Fitting a nanobody to the helix and strand of an EthD domain

A surface that joins a helix to a β-strand poses two chemical problems at once. A helix uses most of its backbone hydrogen bonds internally and is recognized largely through its side chains, whereas an exposed strand can also offer its backbone to a partner. The site on this EthD domain-containing protein from Herpotrichiellaceae had both elements, with acidic groups scattered among hydrophobic ones. A nanobody had to cover the hydrophobic parts without stranding the polar groups. All structures and binding outcomes described here were predicted by computation, and none came from an assay.

Target sequence: MPYITMVAYPDTPTATFDEEYYVHKHLPMVFQQWEMYGLLDWKVIKFDKNPGDSRPYIAASYMTWNSAESFKTATATDSMVLMIEDLKNFSNIEPVFLNGSIIGSR

Starting nanobody sequence: QVQLVESGGGLVQAGGSLRLSCAASGFTSGMDIYAWYRQAPGKEREWVAAIIYDSGATRYADSVKGRFTISRDNAKNTVYLQMNSLKPEDTAVYYCNVFRLFEGSGFKGYWGQGTQVTVSA

The two are predicted to dock like this:
Amino acid sequence: MPYITMVAYPDTPTATFDEEYYVHKHLPMVFQQWEMYGLLDWKVIKFDKNPGDSRPYIAASYMTWNSAESFKTATATDSMVLMIEDLKNFSNIEPVFLNGSIIGSR
Amino acid sequence: QVQLVESGGGLVQAGGSLRLSCAASGFTSGMDIYAWYRQAPGKEREWVAAIIYDSGATRYADSVKGRFTISRDNAKNTVYLQMNSLKPEDTAVYYCNVFRLFEGSGFKGYWGQGTQVTVSA
Repeated sequence: MPYITMVAYPDTPTATFDEEYYVHKHLPMVFQQWEMYGLLDWKVIKFDKNPGDSRPYIAASYMTWNSAESFKTATATDSMVLMIEDLKNFSNIEPVFLNGSIIGSR
Repeated sequence: QVQLVESGGGLVQAGGSLRLSCAASGFTSGMDIYAWYRQAPGKEREWVAAIIYDSGATRYADSVKGRFTISRDNAKNTVYLQMNSLKPEDTAVYYCNVFRLFEGSGFKGYWGQGTQVTVSA
């Protein structure tokens, strides 16, 4: 069954996040490395702020995998080193991971 | 919390070998990536090699490929850097780093204090 992985970047007073690099360099590199392991697509969400509040997250990526095992296989490869090293090129934020199976859709 | 202690540095002639060790304490869990970095005087810290703890997959900087080998001993929670065919340009303080993925919902990096490697001509 399809598996979703989400990488979310908290909005903090010192946070920096380069959307251009993330969308046009980082995620394309991730897809190039992990398509062969069953990464099916990616999307990037830029979160809006509610009036009068800070948002919890600036942005997140939203990746669909053909299975949870595909995700485990991909992240065990040396390309995971590339992903971690590339973080410094777009953000100073330690992201949050939210992963799971789709339990409903239309 | 993870503590990292490097050892094995020293003075060696060009062409020689050294083996660096990085002992981890505080028990690691989840997906950990161990790496060696180095910093020569007046230069930025640069990545040298990495190993994914669970799978054993490795990756090397081009400047050290074929000369350096990263490995692990799971029983001892220790990562090694075997450095062969050493050159004067390998002179640097070598740092062990672990990047723990999925610590809680995120990830965190930990650094050792470094060990000096000096390669004489």

Residues are numbered sequentially along each chain, without an antibody numbering scheme. In the starting model, the binder's CDR2 lay against target residues A76 to L82, and its framework residues Y37 and W47 met the helical E85 and V81. CDR3 reached from the target's M80, I84 and L87 across to P95 and the strand residue F97. Each design was made from the running best, initially this starting nanobody, and compared with it. All substitutions were in the binder.

The first design, F99Y in CDR3, was predicted to bind better. Both rings packed against the target's I84, and binder L101 gained a contact with target F97. The added hydroxyl had no identified hydrogen-bond partner, so the benefit may have come from a small adjustment of the loop or a more polar side-chain tip. This design became the running best.

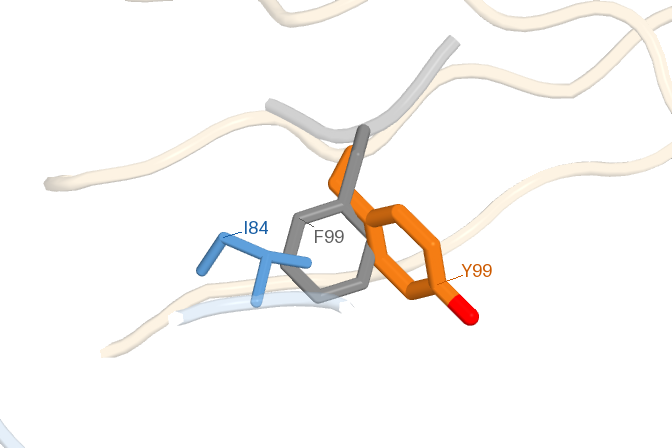
F99Y beside target I84, with the old side chain in gray, the new one in orange and target residues in blue. Dashes in these pictures mark polar contacts in a single prediction; the text goes by what most predictions agree on, which may be fewer bonds.

With F107V, also in CDR3, computed binding stayed about level. Phenylalanine had rested on the target's L87, P95 and F97. Valine lost L87 but kept the others and formed a backbone-to-backbone hydrogen bond with P95. The new bond plausibly offset the smaller hydrophobic surface, and the running best was unchanged.

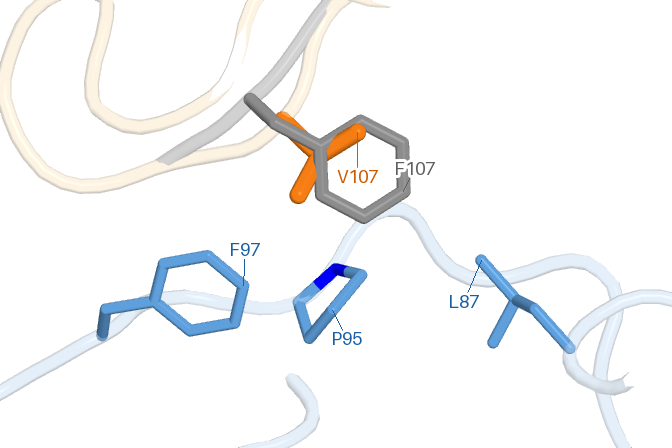
F107V with target L87, P95 and F97.

F107L was favored by the calculation. Like valine, leucine gave up target L87, packed on P95 and F97 and made the backbone bond to P95, but it also reached I84. It appeared to allow the backbone pairing while covering more surface than valine could. Leucine was carried forward.

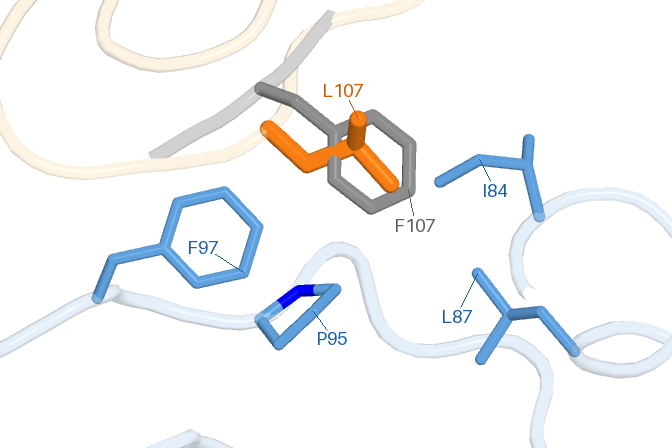
F107L with target I84, L87, P95 and F97.

Computed binding went down with L107Y. Tyrosine lay against the target's L87, E94, P95 and F97, but the I84 contact and the backbone bond were gone. Neither aromatic residue at this position made that bond, suggesting that a ring held the loop away from the target backbone. Leucine stayed.

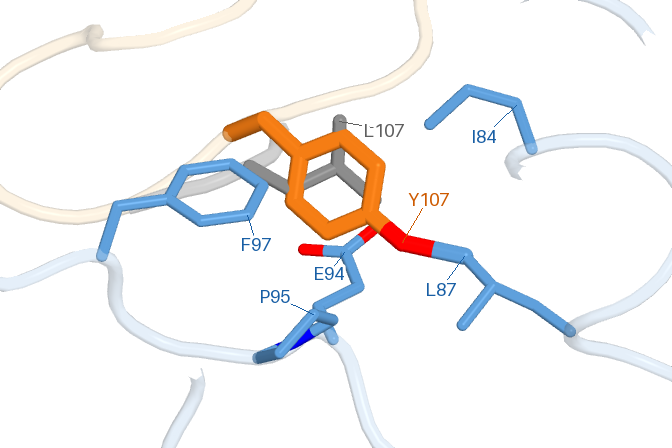
L107Y with target I84, L87, E94, P95 and F97.

A57Q, in CDR2, was expected to give a weaker binder. Alanine had packed on target D78. Glutamine instead packed on T77 and hydrogen-bonded to the D78 backbone, while binder R59 gained packing on D78. These contacts did not explain the decline, although ordering and desolvating a flexible amide can cost more than one hydrogen bond returns. Alanine was retained.

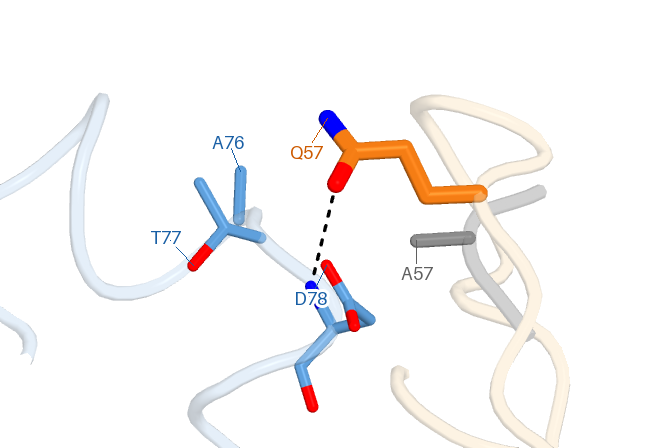
A57Q with target A76, T77 and D78.

The next design paired A50G with T58I in CDR2 and was predicted to bind better. Removing the methyl group at position 50 left only a glancing contact with target V81, and position 58 remained at the fringe of D78. Binder R59 gained packing on D78, but it had also done so with A57Q, so that alone could not account for the result. Neither substitution could be credited separately, and both entered the running best.

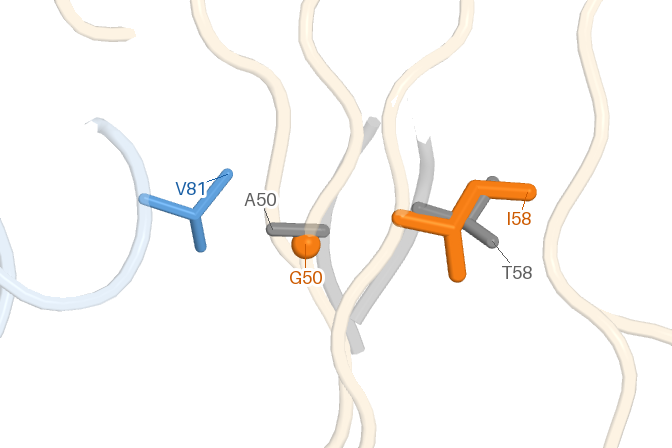
A50G and T58I with target V81.

M31I and D32L in CDR1, together with K108R in CDR3, were disfavored by the calculation. Methionine had packed on target T75, whereas the shorter, branched isoleucine found no lasting partner. Position 32 made no stable contact in either form. Arginine formed a salt bridge with target E94, which lysine had only brushed. The lost methionine packing may have outweighed that bridge, though the effects could not be separated. The set was dropped.

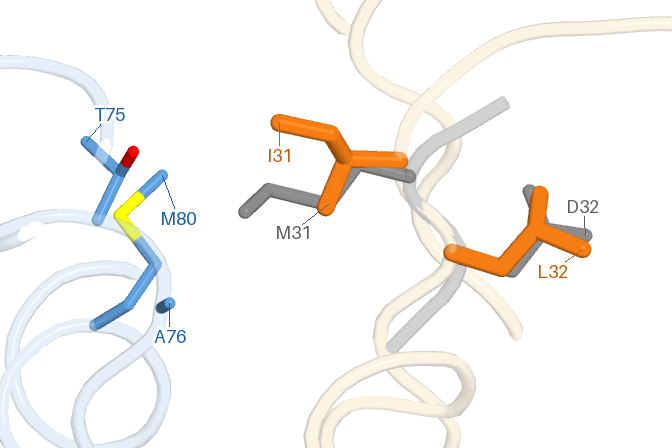
M31I and D32L with target T75, A76 and M80.

R59Y, in CDR2, was predicted to bind far worse. Arginine had packed along the target's D78, V81 and L82 and formed a salt bridge with D78, its long chain suiting the hydrophobic residues and its charged tip the acid. A rigid, neutral tyrosine probably could not do both jobs. The variant could not be placed reliably on the target, so its contacts were unknown, and arginine remained.

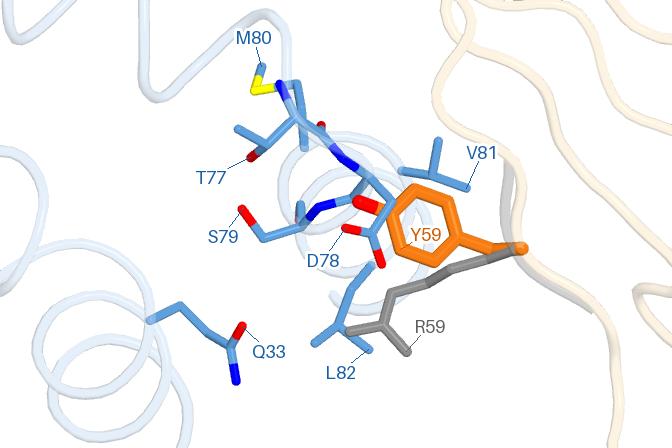
R59Y, overlaid on the earlier design's pose, with target Q33 and T77 through L82.

Computed binding went up when Y53R in CDR2 was combined with G106S and G109E in CDR3. Position 53 had no persistent target contact before or after, and position 106 still only grazed P95, V96 and F97. E109 kept the backbone hydrogen bond to target E94 but brought a like charge close to it, and binder L107 lost its contact with I84. Nothing in these contacts explained the gain. All three substitutions were carried forward.

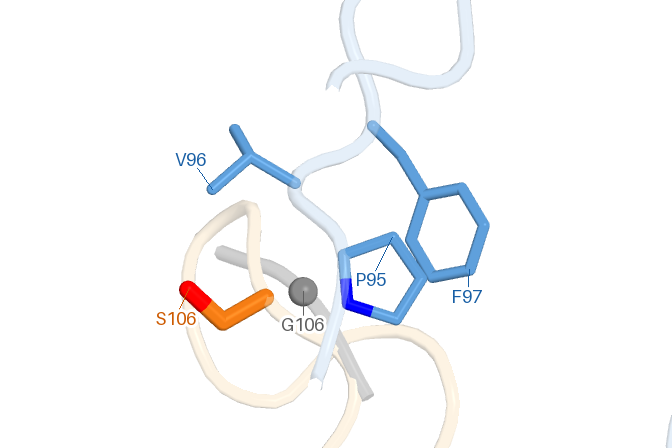
G106S with target P95, V96 and F97.

S55N in CDR2 with L107P in CDR3 was expected to make a much weaker binder. Asparagine kept serine's hydrogen bond to the target's A76 backbone but lost the packing there. Proline still touched P95 and F97 but, having no backbone NH to donate, lost the bond to P95. Binder E109 lost its bond to E94, and I52 and A57 slipped off A76 and T77. New packing of binder I33 on V81 and Y99 on L87 evidently did not compensate. Either end of the interface could have been responsible, and neither substitution was kept.

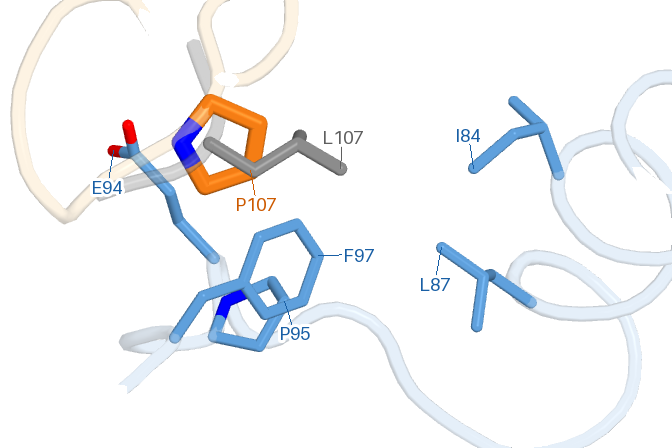
L107P with target I84, L87, E94, P95 and F97.

D32L in CDR1 with S105D in CDR3 was favored by the calculation. Aspartate preserved serine's backbone pairing with target F97 and added packing on V96, although binder I33 and L101 lost contact with M80. L32 still made no stable contact. The closer fit along the strand was a plausible cause, but an indirect effect of D32L could not be excluded. This design became the running best.

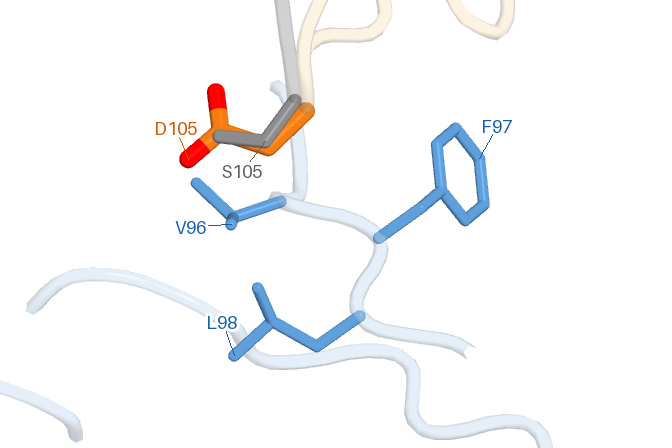
S105D with target V96, F97 and L98.

Y99N left computed binding about the same. Asparagine still packed on target I84, so an aromatic ring seemed unnecessary here. Elsewhere, gains and losses appeared to balance: binder M31, Y37 and W47 picked up M80, K88 and V81, while F102 left F97, D105 left V96 and R59 lost a hydrogen bond to the D78 backbone. Tyrosine was retained.

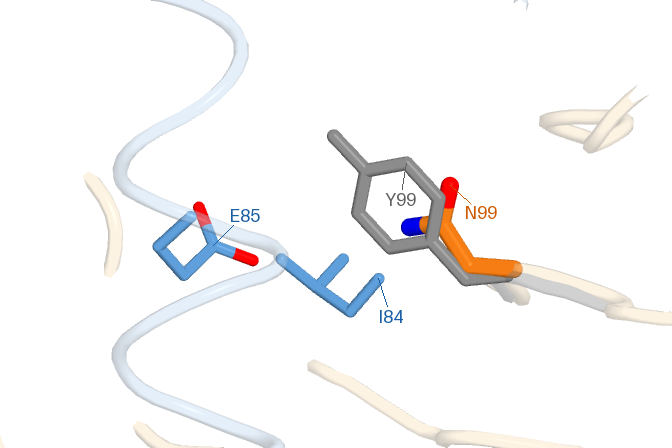
Y99N with target I84 and E85.

The reversion S106G was neither favored nor disfavored by the calculation. Both residues merely skimmed target P95 and F97. Binder Y37 gained a hydrogen bond to K88, while R59 lost its bond to the D78 backbone and E109 its bond to E94. Serine thus contributed little in this background, though it stayed in the running best.

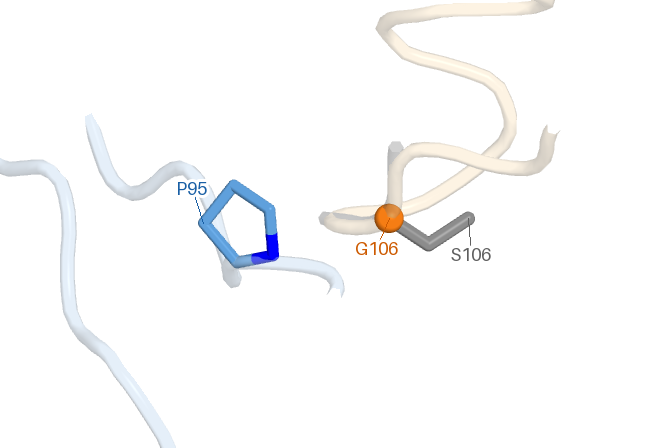
S106G with target P95.

Computed binding fell sharply with R59M, D105Y and L107K together. Methionine kept arginine's packing on target D78, V81 and L82 but lost the salt bridge and hydrogen bond to D78. Y105 touched V96 without pairing with the F97 backbone. K107 abandoned P95 and F97 and only grazed E94, with which binder K108 lost a salt bridge. Binder I33, Y37 and Y99 gained contacts, but the simultaneous loss of helix and strand anchors probably dominated. No single substitution could be blamed, and the set was discarded.

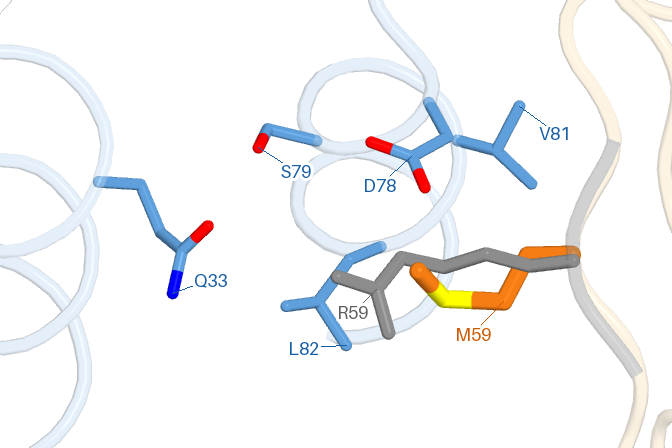
R59M with target Q33, D78, S79, V81 and L82.

S55W was strongly disfavored by the calculation. Serine had sat against target A76 and hydrogen-bonded to its backbone, an arrangement that probably left no room for an indole ring. No trustworthy complex emerged for the variant, so crowding remained an inference. Serine stayed.

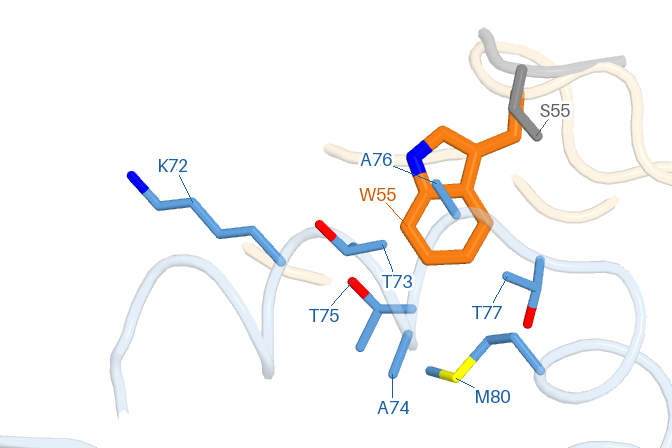
S55W, overlaid on the earlier design's pose, with target K72 through T77 and M80.

Trimming CDR3 with L101A and F102T made little difference to predicted binding. Alanine kept leucine's contact with target F97 but lost I84, and threonine lost phenylalanine's packing on F71 and F97. Binder D105 let go of V96 and the F97 backbone, and R59 of the D78 backbone. In exchange, binder E103 bonded to the backbone of target N99, and Y37 and W47 gained K88 and V81. The loop apparently had a comparable alternative fit, and the running best stood.

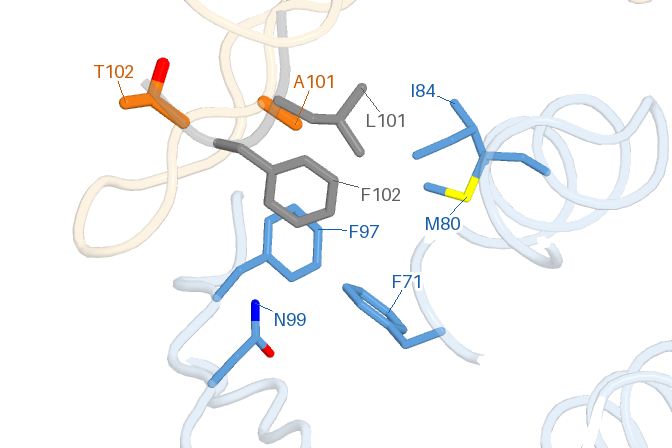
L101A and F102T with target F71, M80, I84, F97 and N99.

G50R with D105E was predicted to bind much worse. Glycine had lain just within reach of target V81, and aspartate had packed on V96 while pairing with the F97 backbone. The variant's placement was too uncertain to assign new contacts. Forcing a large charged residue toward V81 seemed the likelier problem, but the longer acid may also have disturbed the strand. Both were rejected.

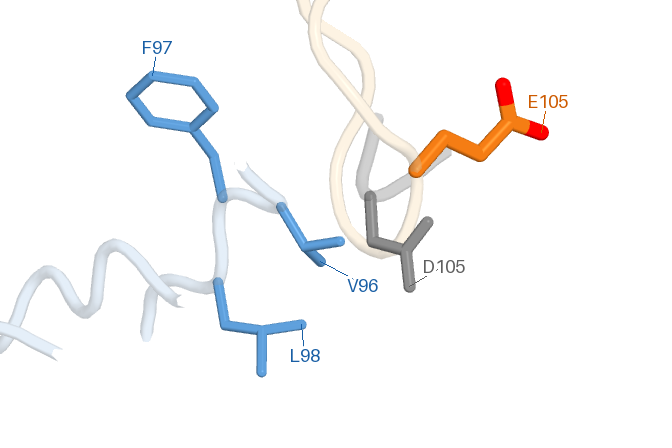
D105E with target V96, F97 and L98.

With I58A, S106T and K108R, computed binding was essentially unchanged. Position 58 stayed peripheral to target D78, threonine packed on E94 where serine had skimmed P95 and F97, and arginine preserved lysine's salt bridge to E94. Binder M31, W47 and E103 gained contacts while R59, F102 and D105 lost some, apparently an even trade. The running best was not replaced.

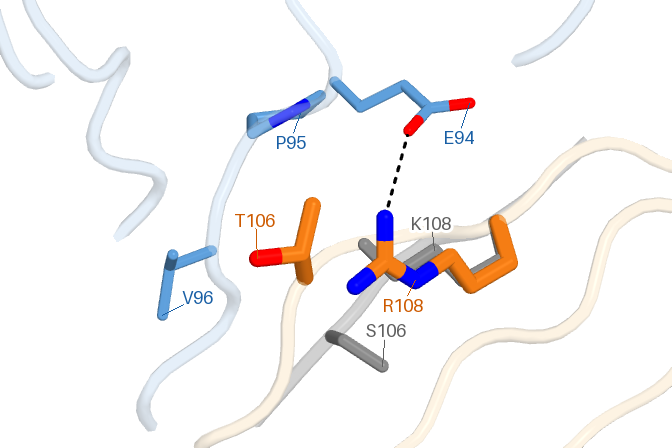
S106T and K108R with target E94, P95 and V96.

The best design overall was therefore the one completed by D32L and S105D, which also carried A50G, Y53R, T58I, F99Y, G106S, F107L and G109E. It was predicted to bind far better than the starting nanobody, with a confidently modelled interface.

Final nanobody sequence: QVQLVESGGGLVQAGGSLRLSCAASGFTSGMLIYAWYRQAPGKEREWVAGIIRDSGAIRYADSVKGRFTISRDNAKNTVYLQMNSLKPEDTAVYYCNVYRLFEGDSLKEYWGQGTQVTVSA

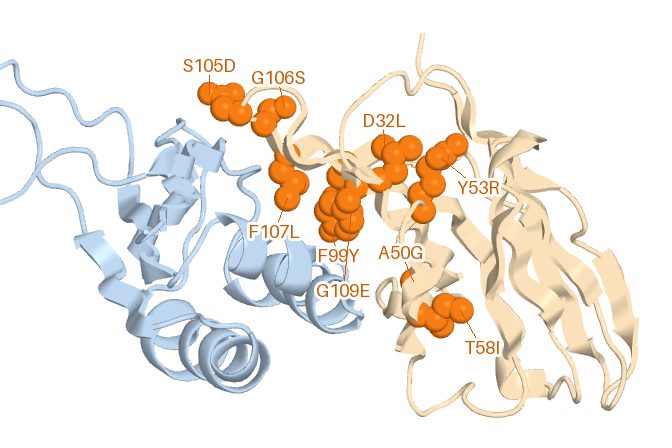
The final complex, with the target in pale blue, the binder in pale orange and side chains that differ from the start as orange spheres.

Taken together, the predictions favored a binder anchored on both helix and strand. On the helical side, they favored arginine at binder position 59, spanning target V81 and L82 and pairing with D78, and small residues nearby: serine at 55 against A76, alanine at 57 and glycine at 50. Framework Y37 supplied a hydrogen bond to E85, and tyrosine or asparagine at 99 served about equally against I84.

On the strand side, the predictions favored leucine at 107, packing on target P95 and F97 while bonding to the P95 backbone. The best design supported it with aspartate at 105 along V96 and F97 and a basic residue at 108 for E94. Positions 58, 101, 102 and 106 tolerated change. The calculations argued against bulk at 55, glutamine at 57, tyrosine at 59 and aromatic rings at 107. Less certainly, because they came with other substitutions, they argued against arginine at 50, methionine at 59 and proline or lysine at 107.